# Nanobody design against a gammaproteobacterial arsenate reductase

The target is arsenate reductase from Gammaproteobacteria.

Target sequence: MSVEVYGINNCDTVKKARRWLEQQQIEYRFHDFRKDGLEKSQLDEWCEQLGWQNVINRRSTSWRELDDETKQALNEAKAKQLMLNKPTLIKRPILNDGEQILNGFNEKAWEQVLR

Starting nanobody sequence: EVQLVESGGGLVQPGRSLTLSCAASGFIVEYVAMGWYRQAPGKQRELVAAINQFRPKYADSVKGRFTISRDNAKNSIYLQMNSLRPEDTALYYCARLRGLRARGLPSYWGQGTQVTVSS

Backbone model:
Amino acid sequence: MSVEVYGINNCDTVKKARRWLEQQQIEYRFHDFRKDGLEKSQLDEWCEQLGWQNVINRRSTSWRELDDETKQALNEAKAKQLMLNKPTLIKRPILNDGEQILNGFNEKAWEQVLR
Amino acid sequence: EVQLVESGGGLVQPGRSLTLSCAASGFIVEYVAMGWYRQAPGKQRELVAAINQFRPKYADSVKGRFTISRDNAKNSIYLQMNSLRPEDTALYYCARLRGLRARGLPSYWGQGTQVTVSS
């Protein structure tokens, strides 16, 4: 079983998720968007599984910095371009346990998926 | 233990509607990918519809006619089948999937419920 966690190392929610995984003694690999990059194919998979609207983080500072014209003209193609250029727009963490993909840290959901 | 129990199958005329139900126990359906497969006589099982926490997905052959849904309070999924055709005749299975693309074999299967569409 391969547990992959994606995000940004200094994000509070990502830190909380990693502490929880370590407390549960669950082995995982962490992928940092800024250090390790982001592949287009990987973003495509997340948008397919989650829906692009659930992948883009509308509560981030990066979202608030976008102008209103960009926000109102948004579609899947434009959202993917924005997220590739600025991964801080991606809702984090993303969990992939080899079967399920989840975004955001929800302890109840992660516990059930990971045991 | 994980258990999936399908119900709602039957004999219906073409053009009619039918709702399948799947009650799950041993896990929470909200947090995992669930789906409906079907197997017509002499054919391979095929994924008809899937749903995870975030979105549904449908086979091209049923888009616009079938709707998958989830009731978290009843820990159940449903398949609403409208405008039924003779080629929809099959044994329908509820399954716990490996993601929304249903890569590989499902983790768990139900026993199936028969849907027969004939005049």

All complexes here are modeled, and the binding outcomes drawn from them are predicted, not measured.

## Leu100→Lys + Arg101→Asn

These edits shift a positive charge one place along the binder's CDR3 loop. The starting nanobody cannot be placed reliably on the target, so neither old residue has known contacts. The design underperforms the start in silico. Its placement is also uncertain, leaving no structural explanation, and the start remains the running best.

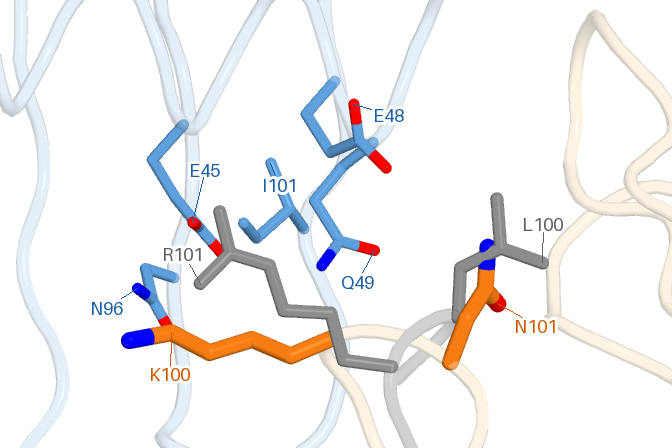
Leu100→Lys + Arg101→Asn, with old side chains in gray, new ones in orange and target residues, including Glu45, Glu48 and Gln49, in blue. Only one of the repeated predictions is pictured each time, with dashes for its possible hydrogen bonds; the discussion ignores those that don't recur across predictions.

## Arg101→Ser

The same CDR3 arginine, still without defined partners, becomes a small polar residue. This design outperforms the start in silico and becomes the running best. The nanobody now has a defined position, with Ser101 hydrogen-bonding to the target's Glu48. A compact polar group probably fits here better than a long arginine, despite the acidic partner.

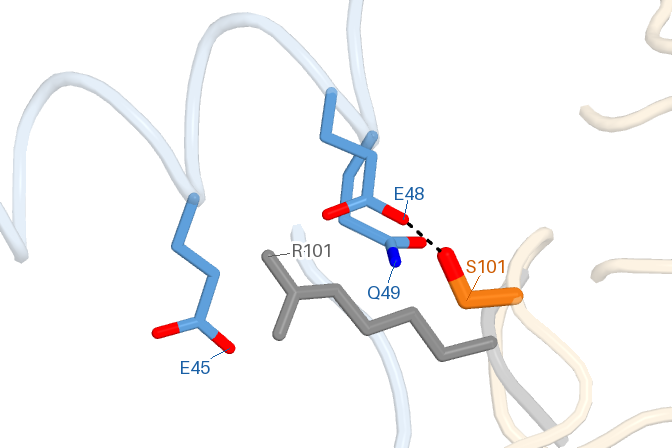
Arg101→Ser beside target residues Glu45, Glu48 and Gln49.

## Ile28→Leu + Tyr31→Val

In CDR1, Ile28 rests against the target's Gln112 and makes a backbone hydrogen bond to it, while Tyr31 lies across the target's helical Lys108, Ala109 and Gln112. In silico, the pair underperforms the running best and is dropped. The modeled complex becomes unreliable. Valine may be too small to replace the ring, but the edits cannot be judged separately.

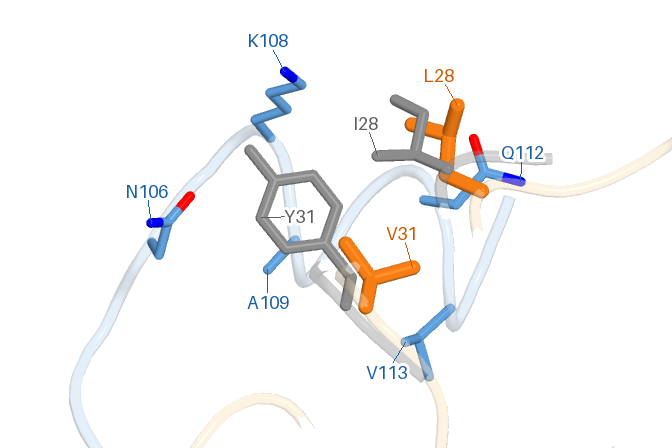
Ile28→Leu + Tyr31→Val with target residues Lys108, Ala109 and Gln112.

## Ile28→Tyr

An aromatic ring replaces the CDR1 isoleucine that touches the target's Gln112. The result underperforms in silico, so isoleucine stays. Tyr28 keeps both the packing and the backbone hydrogen bond, and the contacts do not explain the decline.

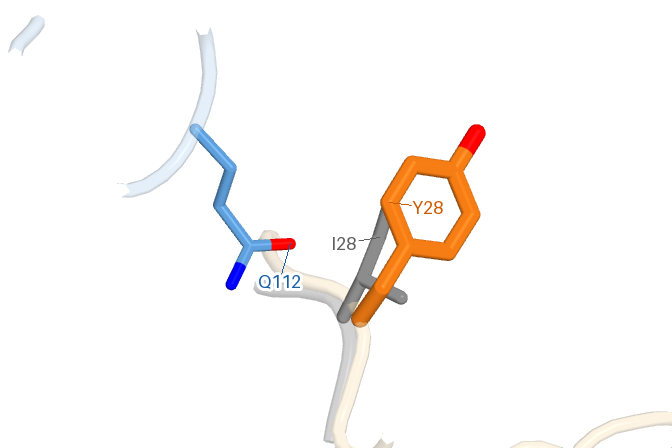
Ile28→Tyr next to the target's Gln112.

## Tyr31→Leu + Arg55→Leu

The binder's Tyr31 covers the target's Lys108, Ala109 and Gln112. In CDR2, Arg55 hydrogen-bonds to the backbone of the target's Glu48 and leans on its Leu50. With leucine at both positions, the design underperforms the running best by a wide margin in silico. It has no dependable placement. Losing the ring, the arginine's hydrogen bond or both could be responsible.

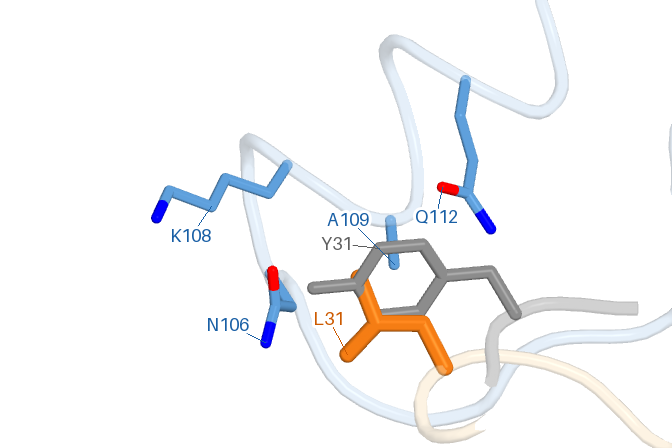
Tyr31→Leu with target residues Asn106, Lys108, Ala109 and Gln112.

## Arg98→Glu

Arg98 in CDR3 lies against the target's Glu99 and forms a salt bridge with it. The charge-reversed design underperforms severely in silico and is set aside. Its contacts cannot be read with confidence, but the likely cause is that an attractive ion pair gives way to repelling carboxylates.

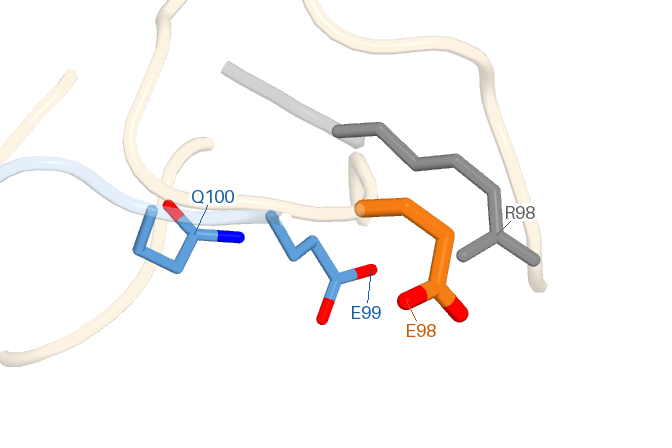
Arg98→Glu laid onto the earlier design's pose, with target residues Glu99 and Gln100.

## Leu100→Arg

Leu100 in CDR3 packs against the target's Gln49 and makes a backbone hydrogen bond to it. In silico, arginine greatly underperforms leucine and is not kept. No clear binding mode remains. A long cationic side chain seems unsuited to this spot, which would also fit the earlier design containing Leu100→Lys.

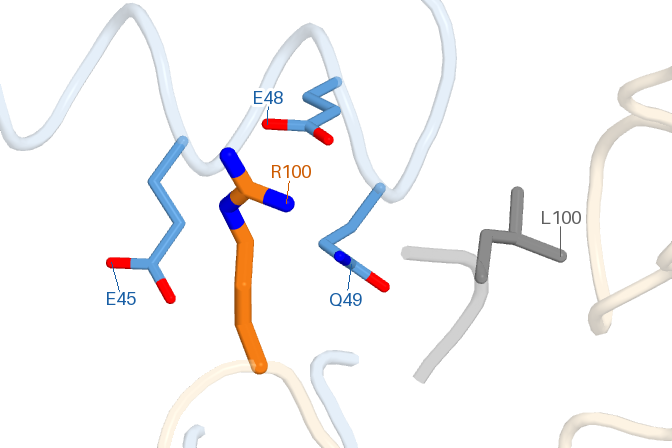
Leu100→Arg overlaid on the earlier design's pose, with target residues Glu45, Glu48 and Gln49.

## Phe54→Tyr

This edit adds a hydroxyl to Phe54 in CDR2, which sits against the target's Leu50 and Leu102 and has a backbone hydrogen bond to the target's Asn54. The design outperforms the running best in silico and replaces it. Tyr54 keeps the leucine contacts, touches the target's Asn103 and hydrogen-bonds to that residue's backbone. The gain plausibly comes from anchoring the ring to a strand while preserving its hydrophobic packing.

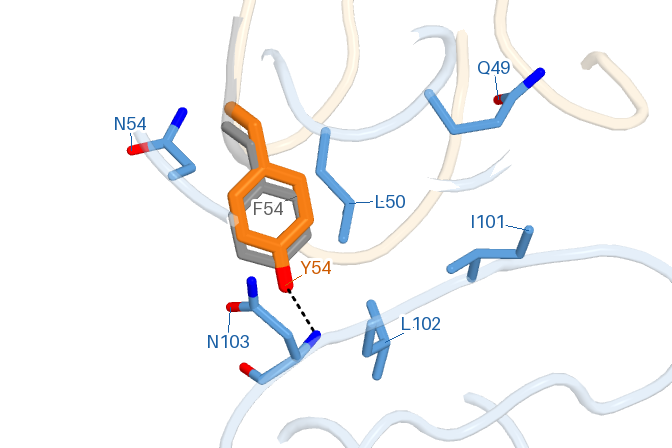
Phe54→Tyr among target residues Leu50, Asn54, Leu102 and Asn103.

## Val32→Ile + Gln53→Met

Val32 in CDR1 contacts the target's Gln100, and Gln53 in CDR2 only grazes the target's Leu102. Together the edits outperform the running best in silico, and both are carried forward. On the target, Ile32 now reaches Val113 as well as Gln100, Met53 brushes Asn106 and Ala109, and Tyr54 gains packing against Asn54. Isoleucine's extra carbon may fill a small gap, although neither edit is tested alone.

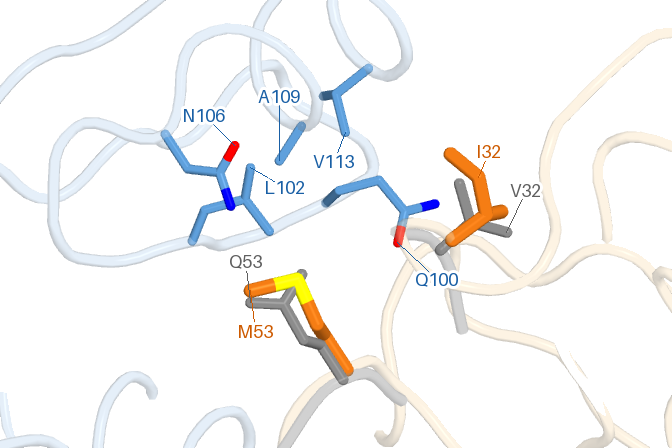
Val32→Ile + Gln53→Met with target residues Gln100, Leu102, Asn106, Ala109 and Val113.

## Ser101→Asn

An amide replaces the hydroxyl of the CDR3 serine that hydrogen-bonds to the target's Glu48. The design roughly matches the running best in silico, and serine is retained. Asn101 rests against that glutamate without the hydrogen bond. This suggests that the earlier gain owed more to replacing arginine with something compact than to serine's particular bond.

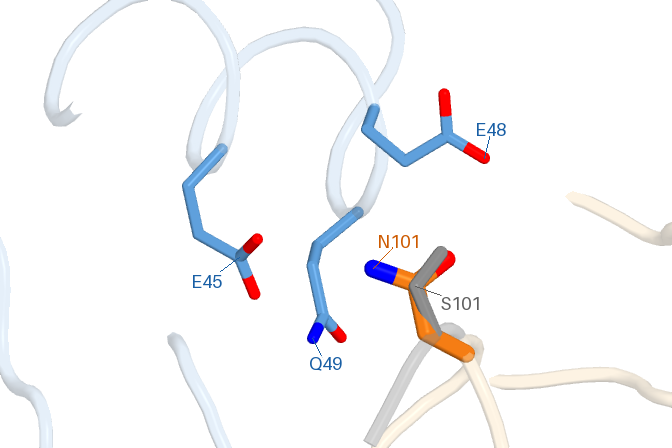
Ser101→Asn beside target residues Glu45, Glu48 and Gln49.

## Ile32→Tyr + Tyr54→Gly

The binder's Ile32 touches the target's Gln100 and Val113, while its Tyr54 engages the target's Leu50, Asn54, Leu102 and Asn103 backbone. This combination underperforms heavily in silico and is discarded. Tyr32 keeps isoleucine's partners and adds the target's Gln112, including a hydrogen bond to its backbone. Gly54 makes no lasting contact, and although the binder's Met53 now meets the target's Leu50, Arg55 loses its bond to the target's Glu48. Removing the CDR2 ring probably outweighs the new contacts, though Tyr32 may contribute to the loss.

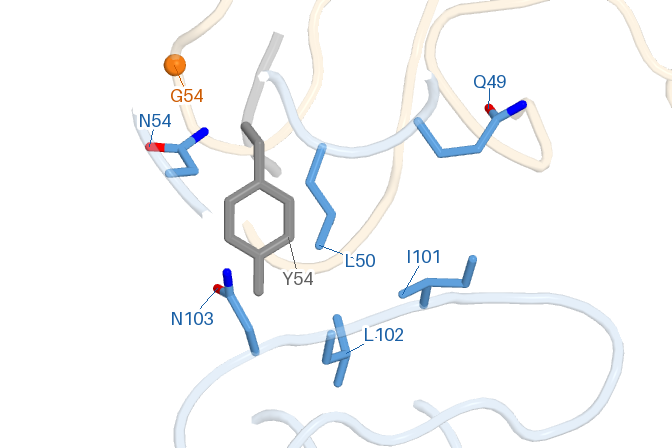
Tyr54→Gly with target residues Leu50, Asn54, Leu102 and Asn103.

## Tyr54→Pro

Here the only edit is to the CDR2 tyrosine that spans the target's Leu50 and Leu102 and bonds to its Asn103 backbone. In silico the design underperforms by a large margin, and tyrosine stays. The complex is no longer well defined. Proline lacks the aromatic surface and hydroxyl and restricts the backbone, any of which could matter.

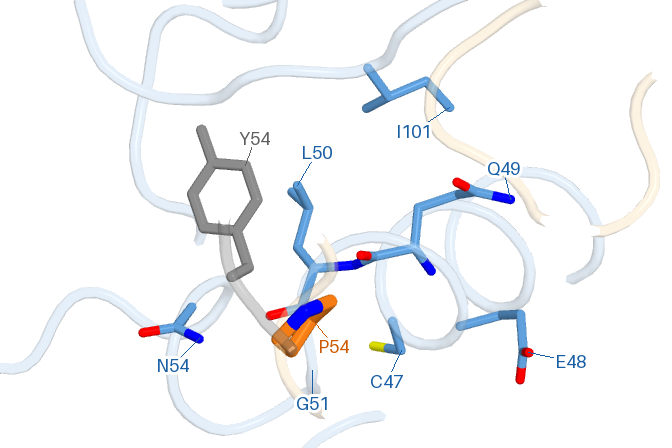
Tyr54→Pro laid onto the earlier design's pose, with target residues Gln49, Leu50, Gly51 and Asn54.

## Tyr31→Asn

A short amide replaces the CDR1 ring lying over the target's Lys108, Ala109 and Gln112. Asparagine underperforms tyrosine in silico and is not adopted. It still touches Ala109 and hydrogen-bonds to Gln112, but no longer reaches Lys108. Broad coverage of this target helix appears to be worth more than the added polar bond.

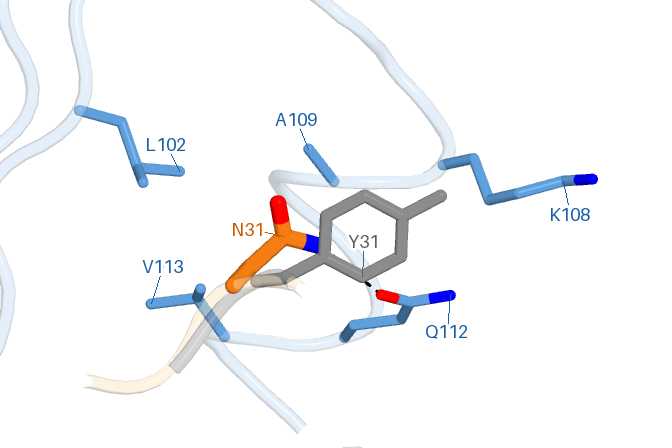
Tyr31→Asn with target residues Lys108, Ala109 and Gln112.

## Ile28→Asp

This edit puts a negative charge in CDR1, where Ile28 leans on the target's Gln112. Performance in silico is about level, and the running best is unchanged. Asp28 packs against the same glutamine and makes a backbone hydrogen bond to it, so the position seems not to need a hydrophobic side chain.

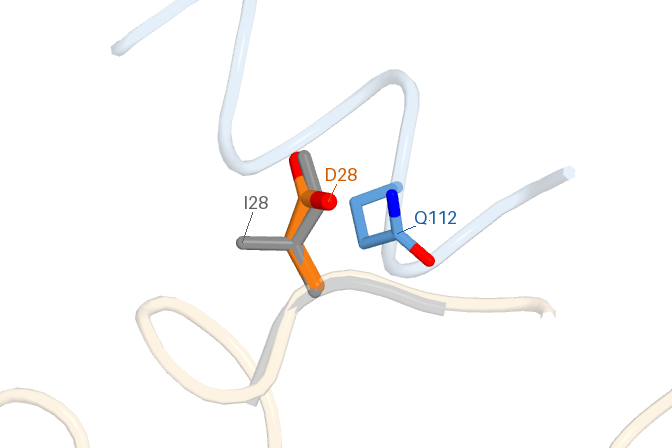
Ile28→Asp next to the target's Gln112.

## Tyr31→Arg + Arg55→Gly

The binder's Tyr31 contacts the target's Lys108, Ala109 and Gln112, and its Arg55 bonds to the backbone of the target's Glu48. Replacing both gives a design that sharply underperforms the running best in silico. Its position on the target is unresolved. Lost aromatic packing and a more flexible CDR2 are both plausible causes.

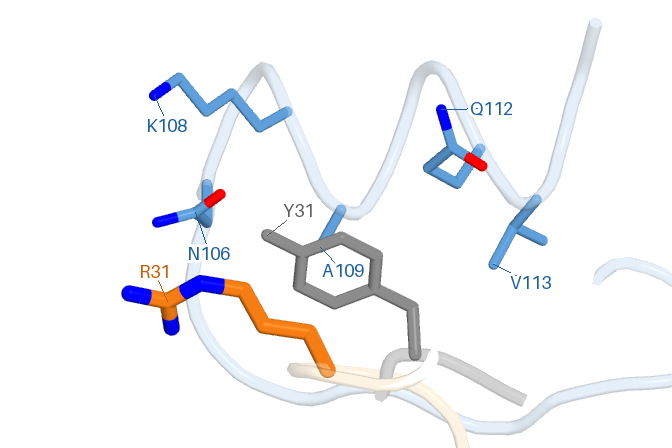
Tyr31→Arg with target residues Lys108, Ala109, Gln112 and Val113.

## Arg55→Ile + Leu100→Ile

Isoleucine replaces both Arg55 in CDR2, bonded to the target's Glu48 backbone, and Leu100 in CDR3, which sits against the target's Gln49. In silico this design outperforms the running best and takes its place. Ile55 packs against the target's Leu50 and Gly51, while Ile100 preserves leucine's contacts. The binder's Lys57 takes over the bond to the Glu48 backbone, and its Arg103 gains contact with the target's Ile101. Adding nonpolar packing while keeping that backbone bonded may explain the gain, but neither edit can be credited alone.

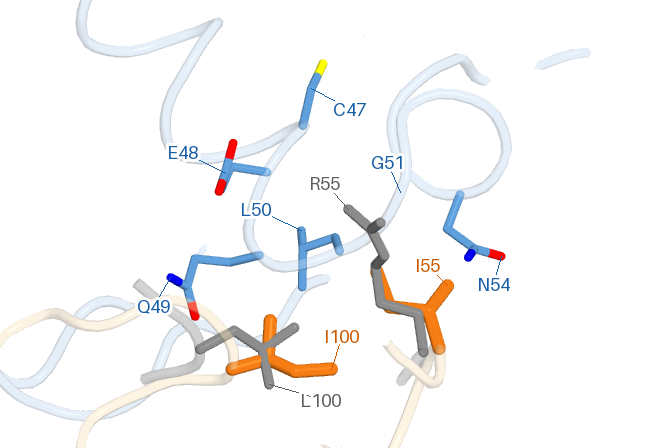
Arg55→Ile + Leu100→Ile with target residues Glu48, Gln49, Leu50 and Gly51.

## Gly99→Gln

Gly99 in CDR3 forms a main-chain hydrogen bond with the backbone of the target's Glu99. With glutamine there, the design underperforms in silico, so glycine remains. The binder's Gln99 and Ile55 both gain contact with the target's Gln49. However, Ser101 loses its hold on the target's Glu48, and Arg103 its salt bridge to the target's Glu45. The added side chain probably displaces the neighboring part of CDR3.

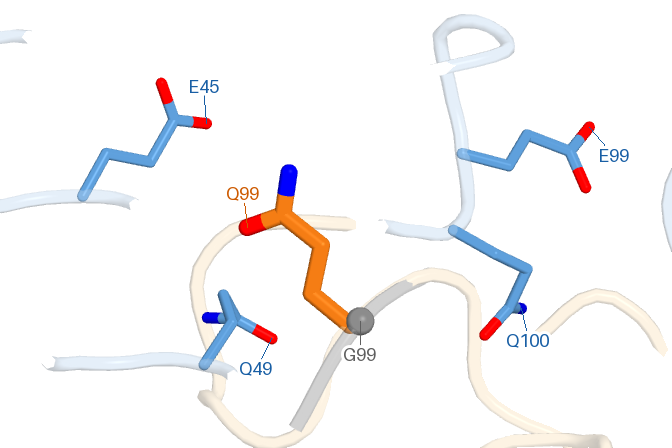
Gly99→Gln among target residues Glu45, Gln49, Glu99 and Gln100.

## Ile55→Leu + Gly99→Thr

The binder's Ile55 touches the target's Leu50 and Gly51, and its Gly99 pairs with the backbone of the target's Glu99. These edits underperform the running best in silico, and neither is kept. Leu55 reaches only Leu50, and Thr99 touches Glu99 without the backbone bond. CDR1 also loosens: Ile28 leaves the target's Gln112, and Ile32 and Ala33 lose their packing and hydrogen bond, respectively, with the target's Gln100. Crowding by threonine may shift the binder, though leucine's share is unknown.

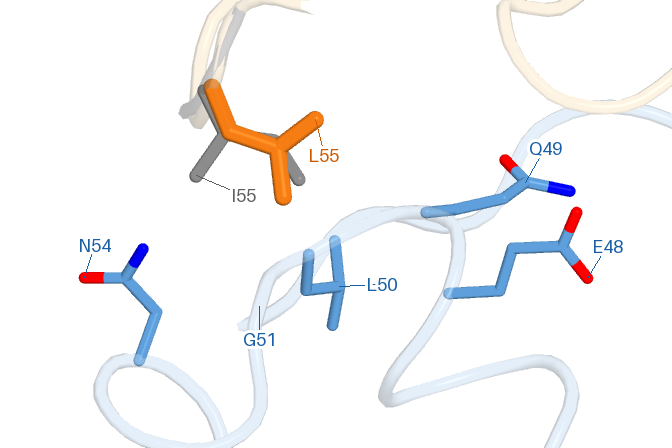
Ile55→Leu with target residues Gln49, Leu50 and Gly51.

## Val32→Ile + Gln53→Met + Phe54→Tyr + Arg55→Ile + Leu100→Ile + Arg101→Ser

The best design overall carries these edits. It far outperforms the start in silico, and its interface is predicted with confidence.

Final sequence: EVQLVESGGGLVQPGRSLTLSCAASGFIVEYIAMGWYRQAPGKQRELVAAINMYIPKYADSVKGRFTISRDNAKNSIYLQMNSLRPEDTALYYCARLRGISARGLPSYWGQGTQVTVSS

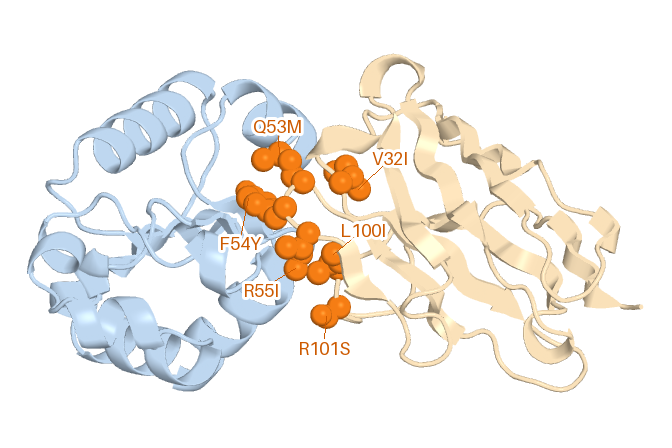
The whole final complex, with the target in pale blue, the binder in pale orange and side chains that differ from the start as orange spheres.

## What this target wants from a binder

The predictions favor tyrosines at binder positions 31 and 54. The first covers the target helix bearing Lys108, Ala109 and Gln112, and the second packs against the target's Leu50 and Leu102 while bonding to its Asn103 backbone. Isoleucines at binder positions 32 and 55 extend the nonpolar contact, although each is supported only as part of a paired edit.

In CDR3, the models favor Arg98 opposite the target's Glu99, glycine at 99 for a close backbone approach, leucine or isoleucine at 100 against the target's Gln49, and a compact polar residue at 101. The binder's Lys57 and Arg103 form modeled salt bridges with the target's Glu48 and Glu45, respectively, and its Ala33, Asn52 and Leu97 add hydrogen bonds, but none of these is tested by an edit.

The predictions disfavor removing either tyrosine ring, reversing the charge at binder position 98, adding a side chain at 99, or placing arginine at 100 or 101, even with target glutamates nearby. Binder position 28 tolerates aspartate but fares worse with tyrosine. New local contacts tend not to pay in these models when established ones are lost elsewhere.